Changing a nanobody against a SecDF P1 head subdomain protein

The target was a SecDF P1 head subdomain domain-containing protein from Rhodoplanes.

Target sequence: MRLVVLLAAGTSAAVAEPIWLEVSQAIYGTDQRSGQAVVNFILTTAGREVFARFTAENVGRRIDIRVDGRTMLRPVVREAVNGGVGQIPVATVDEGRVLARRLGAEGARLEVEAAE

Starting nanobody: EVQLQASGGGLVQPGGSLRLSCAASGIISNILYMSWYRQAPGKQREVVATISSTGRTYYQDSVEGRFTISRDMAKNTVYLQMNSLKPEDTAVYFCNAILESRGFPKYWGQGTQVTVSS

The predicted pose of the binder on its target:
């Protein structure tokens, strides 16, 4: 006999848990302005909508962007991001190649979380 | 508001299998994704597997290939099929749903104990 359990947490302070973003593709390269090795990611339609809402709710705040639980960058959100694209700096082009392949694989976990 | 009811835990020997179920009820049309988390004694809670409303899945590296998350749309139930269980899979397992609405509200089911021991 299963018991029906009412979850008392309700809206559980939503900022405590990271939000998973679905990635469509990722491409490594170099930022032309700085020469910095980077990975450019493109979100799915669902991921784009989630990221747009997340960034709109966090304008002016620092957020944490993680891949597979590892923090990659901590930008301040200047405005909502509606285009579903972003850029992750990496130390080397080889690391960019590995990360882009990882983000393009279905098992990758790209996450965002508001910093306090 | 969403209610989650998790079940299916138990005691099994190494190499055994269990199937966890998480039935969702209430206002479920806005669920963005549902996850299974686990927490072993003295450890932090960790995500094990996730399935989105579009059917995309995620698995923690340590369970990939052994665990399968799936969804029965008609029953609004998410399953975690756990095969080739190991002692390190021993934990309380929790299901979780995250909604695509203001604040990304999160709901947790009660935990179900999984114990893998000979």
């Amino acid at each position: 006999m299963r018991l029906v359990v009412l979850l008392a947490a309700g809206t559980s302070a939503a900022v405590a848990e990271p939000i998973w973003l679905e990635v469509s593709q990722a491409i490594y390269g170099t930022d032309q302005r700085s020469g910095q090795a980077v990975v450019n990611f493109i979100l799915t339609t669902a991921g784009r909508e989630v990221f747009a809402r997340f960034t709109a709710e966090n304008v002016g705040r620092r957020i944490d962007i993680r891949v597979d639980g590892r923090t990659m960058l901590r930008p301040v959100v200047r405005e909502a991001v509606n285009g579903g694209v972003g850029q992750i700096p990496v130390a080397t082009v080889d690391e960019g190649r590995v990360l882009a392949r990882r983000l393009g694989a279905e098992g990758a976990r790209l996450e965002v979380e508001a910093a306090e | 508001e969403v209610q989650l009811q998790a079940s299916g835990g138990g005691l099994v020997q190494p190499g055994g299998s269990l199937r966890l179920s998480c039935a969702a009820s209430g206002i479920i049309s806005n669920i963005l994704y549902m996850s299974w988390y686990r927490q072993a004694p003295g450890k932090q809670r960790e995500v094990v597997a996730t399935i989105s409303s579009t059917g995309r899945t995620y698995y923690q590296d340590s369970v990939e290939g052994r665990f399968t998350i799936s969804r029965d749309m008609a029953k609004n139930t998410v399953y975690l099929q756990m095969n080739s269980l190991k002692p390190e899979d021993t934990a309380v397992y929790f299901c979780n749903a995250i909604l695509e609405s203001r604040g990304f509200p999160k709901y947790w089911g009660q935990g179900t104990q999984v114990t893998v021991s000979s």

All structures and outcomes here are computed predictions, with no experiments to confirm them.

Carrying S101T and R102E's two changes, S101->T and R102->E, the binder was predicted to attach far less firmly than the starting design, which remained the current lead. Both original CDR3 residues had only grazed the target's helical R53 and E57, yet the variant had no reliable pose. The new glutamate may have repelled E57.

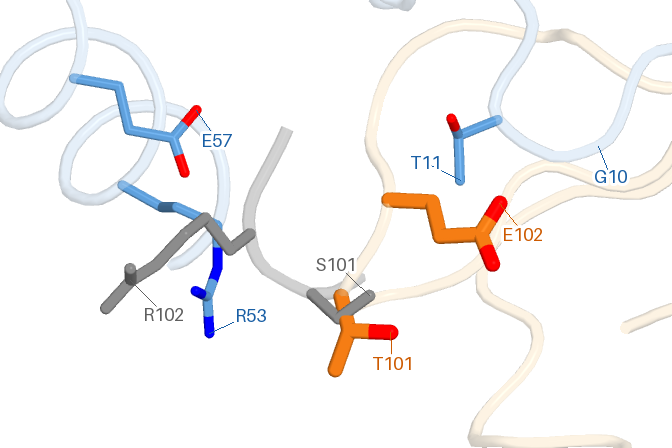
S101->T and R102->E laid onto the earlier pose near target R53 and E57, with old side chains gray, new ones orange and target residues blue. In every panel, a dashed line is a polar contact in that particular model; some don't hold up in repeat predictions, and the text doesn't count them.

When it came to R56->K and E100->G, predicted binding got worse, with no dependable placement. In CDR2, R56 had rested against target E22 and hydrogen-bonded to the V23 backbone. Losing that arginine perhaps outweighed relieving the repulsion between binder E100 and target E49.

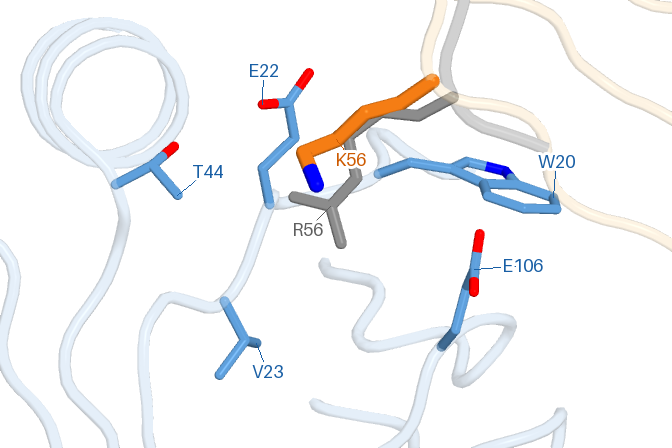
R56->K beside target W20, E22 and V23.

Computationally, the binder with Y33->R and G103->P bound far less favorably than the current lead and could not be placed with confidence. Y33 in CDR1 had lain against target W20 and hydrogen-bonded to its backbone, while the G103 backbone bonded to target E57. Arginine lacks the aromatic ring and proline lacks a backbone NH, so either could have hurt.

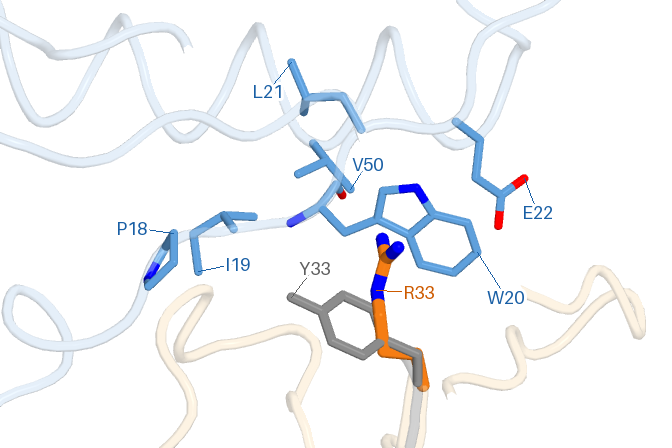
Y33->R laid onto the earlier pose near target P18, I19 and W20.

The variant with I98->V, S101->R and R102->P was predicted to bind more tightly and became the current lead. The smaller V98 kept only a light touch on target I19, and the other two positions still just brushed target R53 and E57. These contacts did not explain the gain, though proline may have stiffened CDR3.

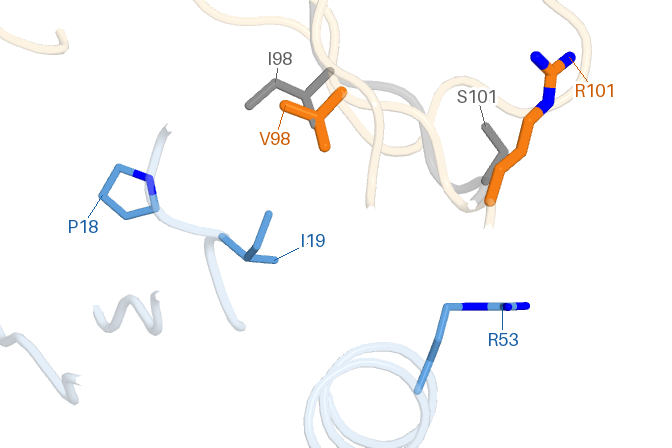
I98->V and S101->R with target P18, I19 and R53.

With Y107->W, the binder was expected to attach less firmly. Neither ring at this CDR3 position touched the target consistently, and binder K106 even gained a hydrogen bond to the target's E17 backbone, leaving the decline unexplained.

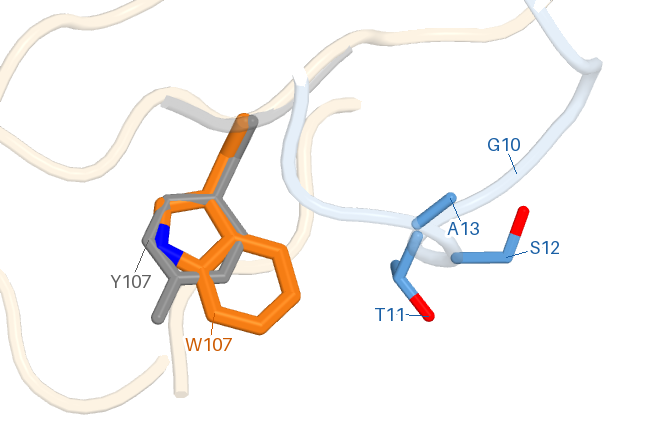
Y107->W with target G10, T11, S12 and A13.

As for E100->F, modelled binding got better, and the change was kept. The CDR3 glutamate had sat near another negative charge, target E49, whereas phenylalanine lay across E49, V50 and R53 on the helix. Trading repulsion for a broad contact surface probably explained the gain.

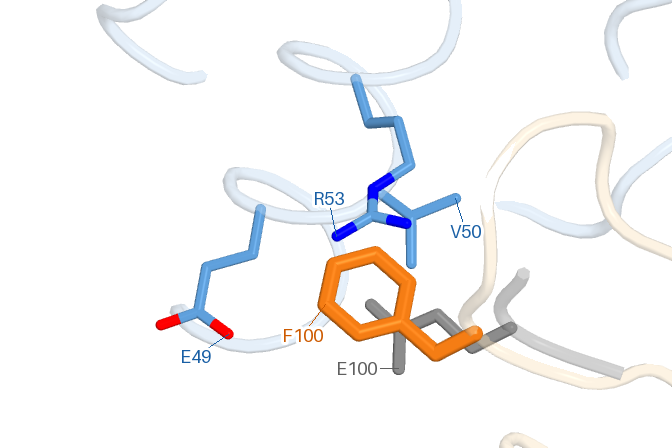
E100->F beside target E49, V50 and R53.

In the calculations, I28->T, R56->S and V98->I compared very poorly with the current lead, giving no trustworthy pose. Binder I28 had made no lasting contact, and I98 restored an earlier residue. The likeliest cause was serine being too short to replace R56 at target E22 and V23.

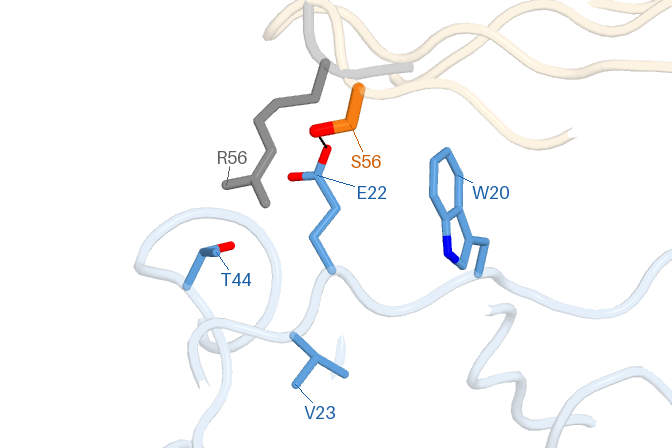
R56->S near target W20, E22 and V23.

For F100->L with G103->H, the prediction was a much looser binder. Leucine lost target V50, while histidine kept the backbone bond to target E57 and leaned against that residue. The pose shifted: binder Y58 left target W20, binder S52 met it, and binder T54 bonded to target E22. Either change could have driven the move.

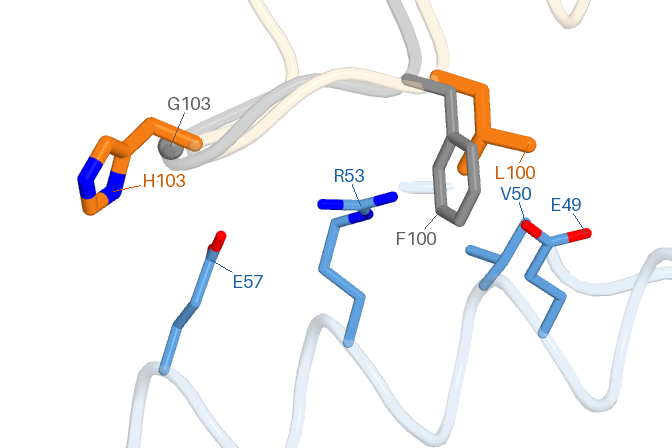
F100->L and G103->H with target E49, V50, R53 and E57.

Carrying R56->M, P102->H and F104->E, the binder was predicted to hold far less firmly, and its placement became uncertain. F104 in CDR3 had nestled among target I19, V50, R53 and F54, a largely greasy patch where burying a charge would probably be costly. Methionine also lacked the hydrogen-bonding groups of binder R56.

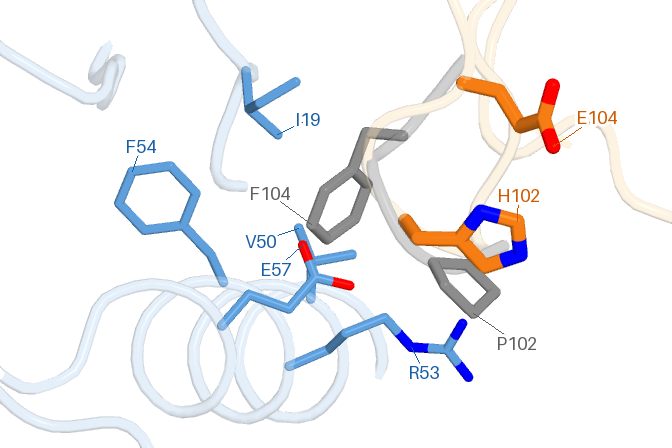
F104->E and P102->H laid onto the earlier pose near target I19, V50, R53, F54 and E57.

With L32->M and F100->N, computed binding got worse. Methionine preserved the CDR1 contact with target V50, but asparagine exchanged the ring's packing for a hydrogen bond to target R53. This suggested that covering the helix mattered more than a polar link.

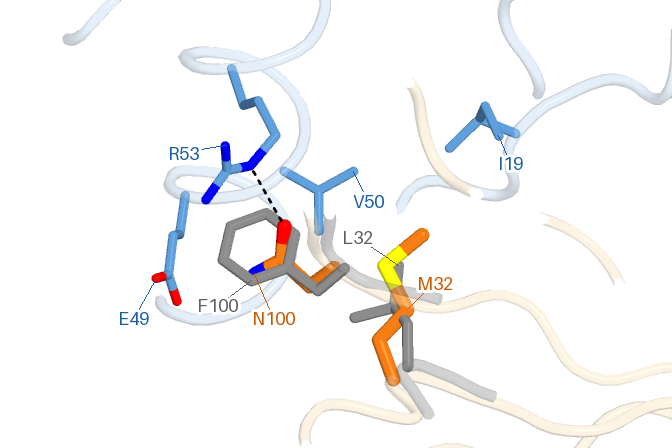
L32->M and F100->N near target I19, E49, V50 and R53.

Computationally, Y58->F bound much less favorably than the current lead. Without its hydroxyl, this CDR2 ring kept target R109 and reached G107, but lost W20 as the pose shifted. A new hydrogen bond from binder T54 to target E22 apparently could not compensate.

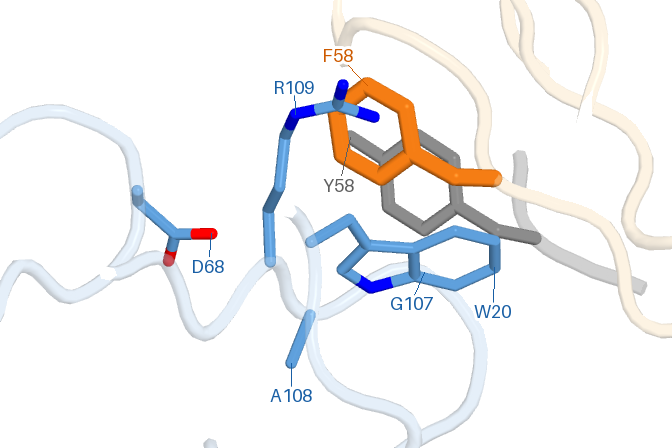
Y58->F with target W20, G107 and R109.

The variant with F100->E and R101->S was predicted to be looser than the current lead. S101 only skimmed target E57. Binder E100 formed a salt bridge with target R53, and binder R56 formed one with target E22. Those pairs seemingly did not repay the lost ring packing and R56's lost bond to the target's V23 backbone.

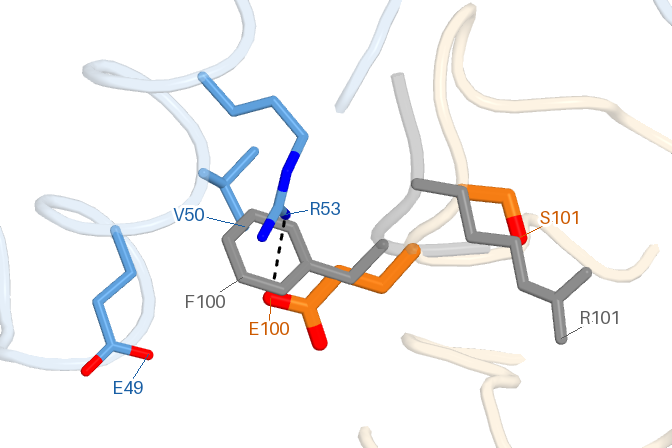
F100->E and R101->S near target E49, V50 and R53.

Carrying T50->A and Y58->F, the binder was expected to attach more firmly, and both CDR2 changes were kept. Alanine gave up a hydrogen bond to target R109 but still touched W20, and F58 now reached target W20, G107 and R109 together. Binder V47 lost R109, while binder Y33 bonded to the target's P18 backbone, S52 met target W20 and T54 bonded to target E22. Since Y58->F alone had hurt the same lead, the smaller residue at 50 probably let the ring settle against W20.

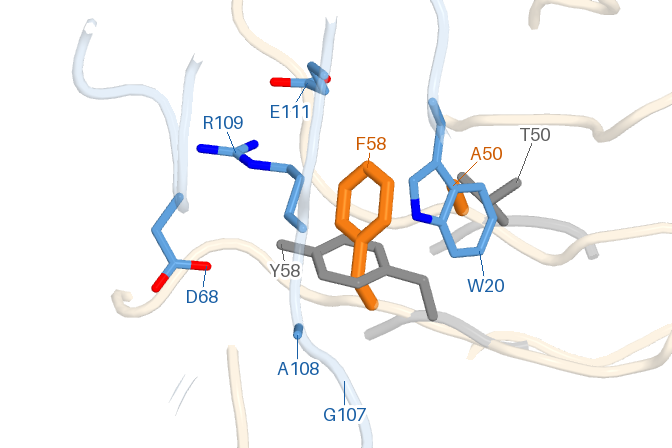
T50->A and Y58->F with target W20, G107 and R109.

When it came to F58->Y and F100->L, predicted binding got far worse. Tyrosine lost target G107. Leucine still touched target E49, V50 and R53, but lacked a backbone hydrogen bond to R53 that F100 made in this lead. Binder R56 also lost the salt bridge it then had with target E22, so no single cause stood out.

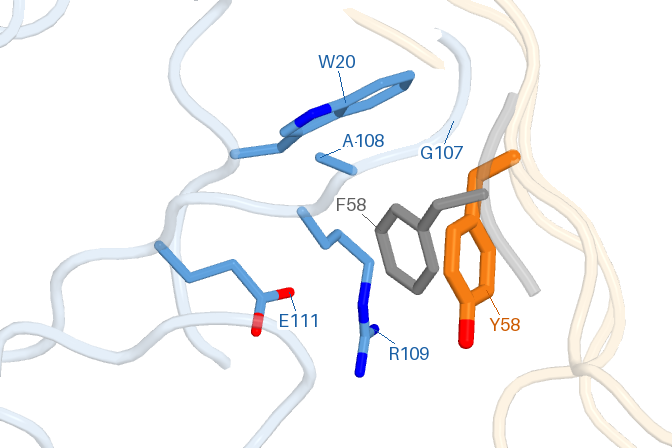
F58->Y beside target W20, G107 and R109.

In the calculations, N30->S with G103->A bound comparably to the current lead and was not adopted. Position 30 in CDR1 made no consistent contact either way, and alanine kept the backbone bond to target E57, suggesting room for a methyl group.

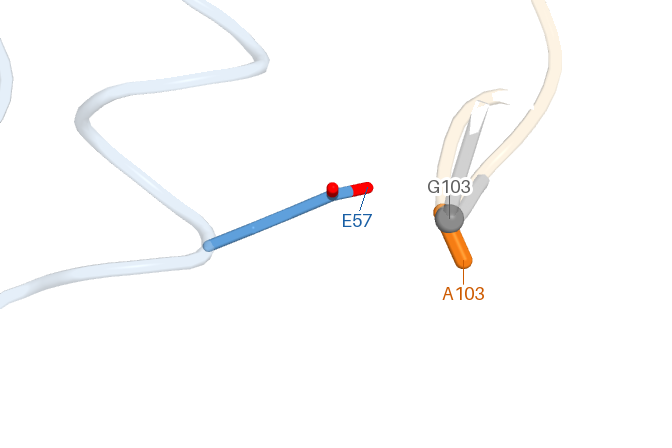
G103->A beside target E57.

For A50->I, the prediction was a looser binder. Isoleucine still touched target W20, but binder R56 and F58 no longer did, and binder Y33 lost its bond to target P18. The branched side chain probably crowded its neighbors away.

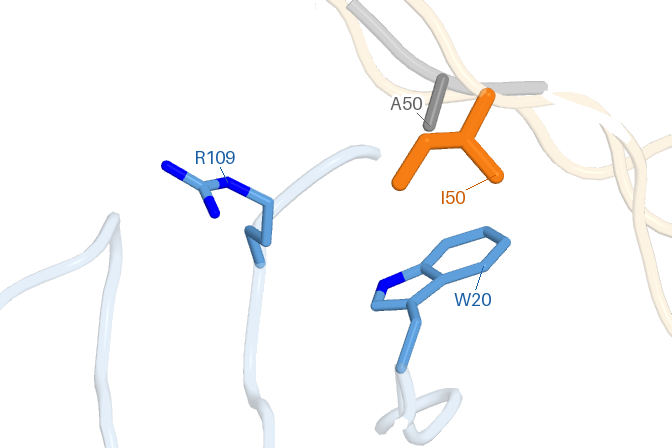
A50->I with target W20 and R109.

With P102->S and K106->R, the binder was predicted to attach more firmly, and this variant became the current lead. Serine hydrogen-bonded to target E57, which proline had merely grazed. Arginine kept lysine's contact with target E17 and added bonds to the backbone of E17 and P18, a loop well suited to its several donors. Either CDR3 change, or both, could have helped.

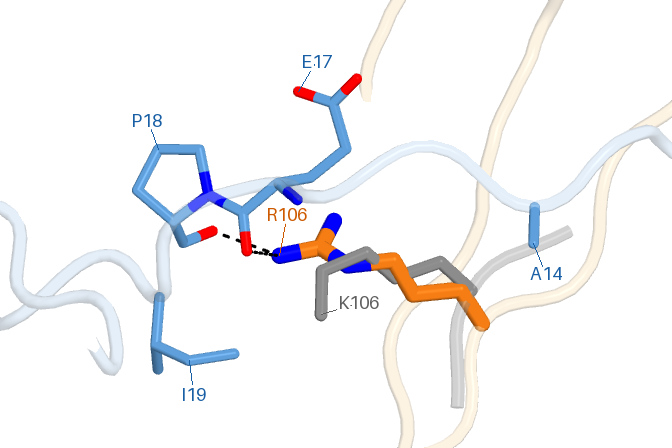
K106->R near target A14, E17, P18 and I19.

As for S52->D and R56->K, modelled binding got far worse, with no credible pose. Both original residues had touched target W20 and engaged E22, serine by a hydrogen bond and arginine by a salt bridge. Aspartate probably repelled E22, and lysine may have been unable to span E22 and the V23 backbone.

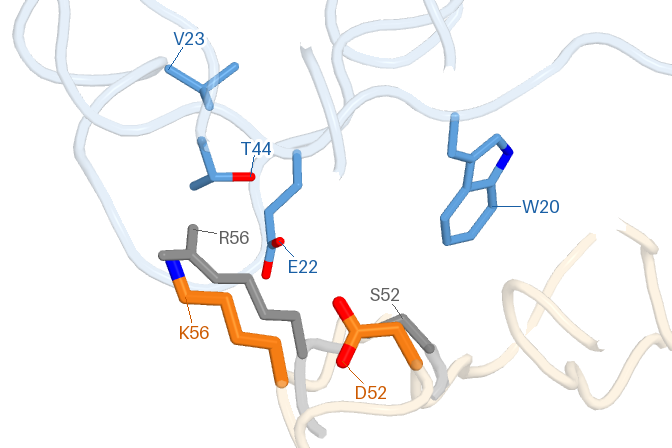
S52->D and R56->K near target W20, E22 and V23.

The best design overall carried T50->A, Y58->F, I98->V, E100->F, S101->R, R102->S and K106->R. It was predicted to bind far better than the start, with a confidently modelled interface.

Final sequence: EVQLQASGGGLVQPGGSLRLSCAASGIISNILYMSWYRQAPGKQREVVAAISSTGRTFYQDSVEGRFTISRDMAKNTVYLQMNSLKPEDTAVYFCNAVLFRSGFPRYWGQGTQVTVSS

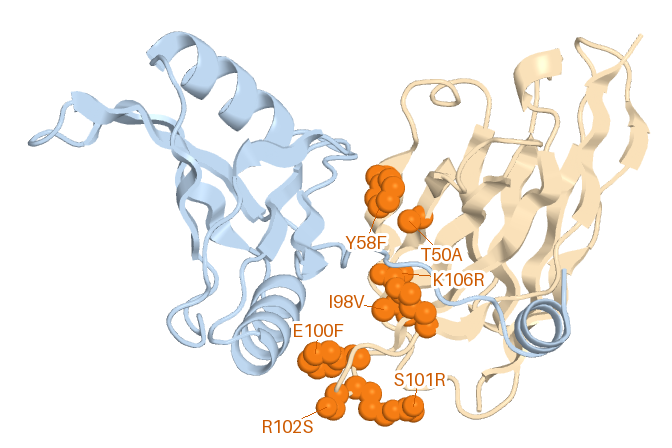
The final complex, with the target pale blue, the binder pale orange and changed side chains as orange spheres.

The predictions favored a binder that gripped two neighboring parts of this target. Around target W20, they preferred aromatic rings at binder positions 33 and 58, with F58 paying off only alongside the small A50. Target E22 was served by hydrogen-bond donors at binder S52, T54 and R56, and the target's E17 and P18 backbone by arginine at 106. Along the target helix, they favored hydrophobic cover from binder L32, F100 and F104, with S102 and the backbone of a small residue at 103 bonding to target E57.

They disfavored bulk at binder position 50, tryptophan at 107, and variants with acids at 52, 100, 102 or 104. Every variant that replaced binder Y33, R56, F100 or F104 was also predicted to bind worse, although each carried other changes too.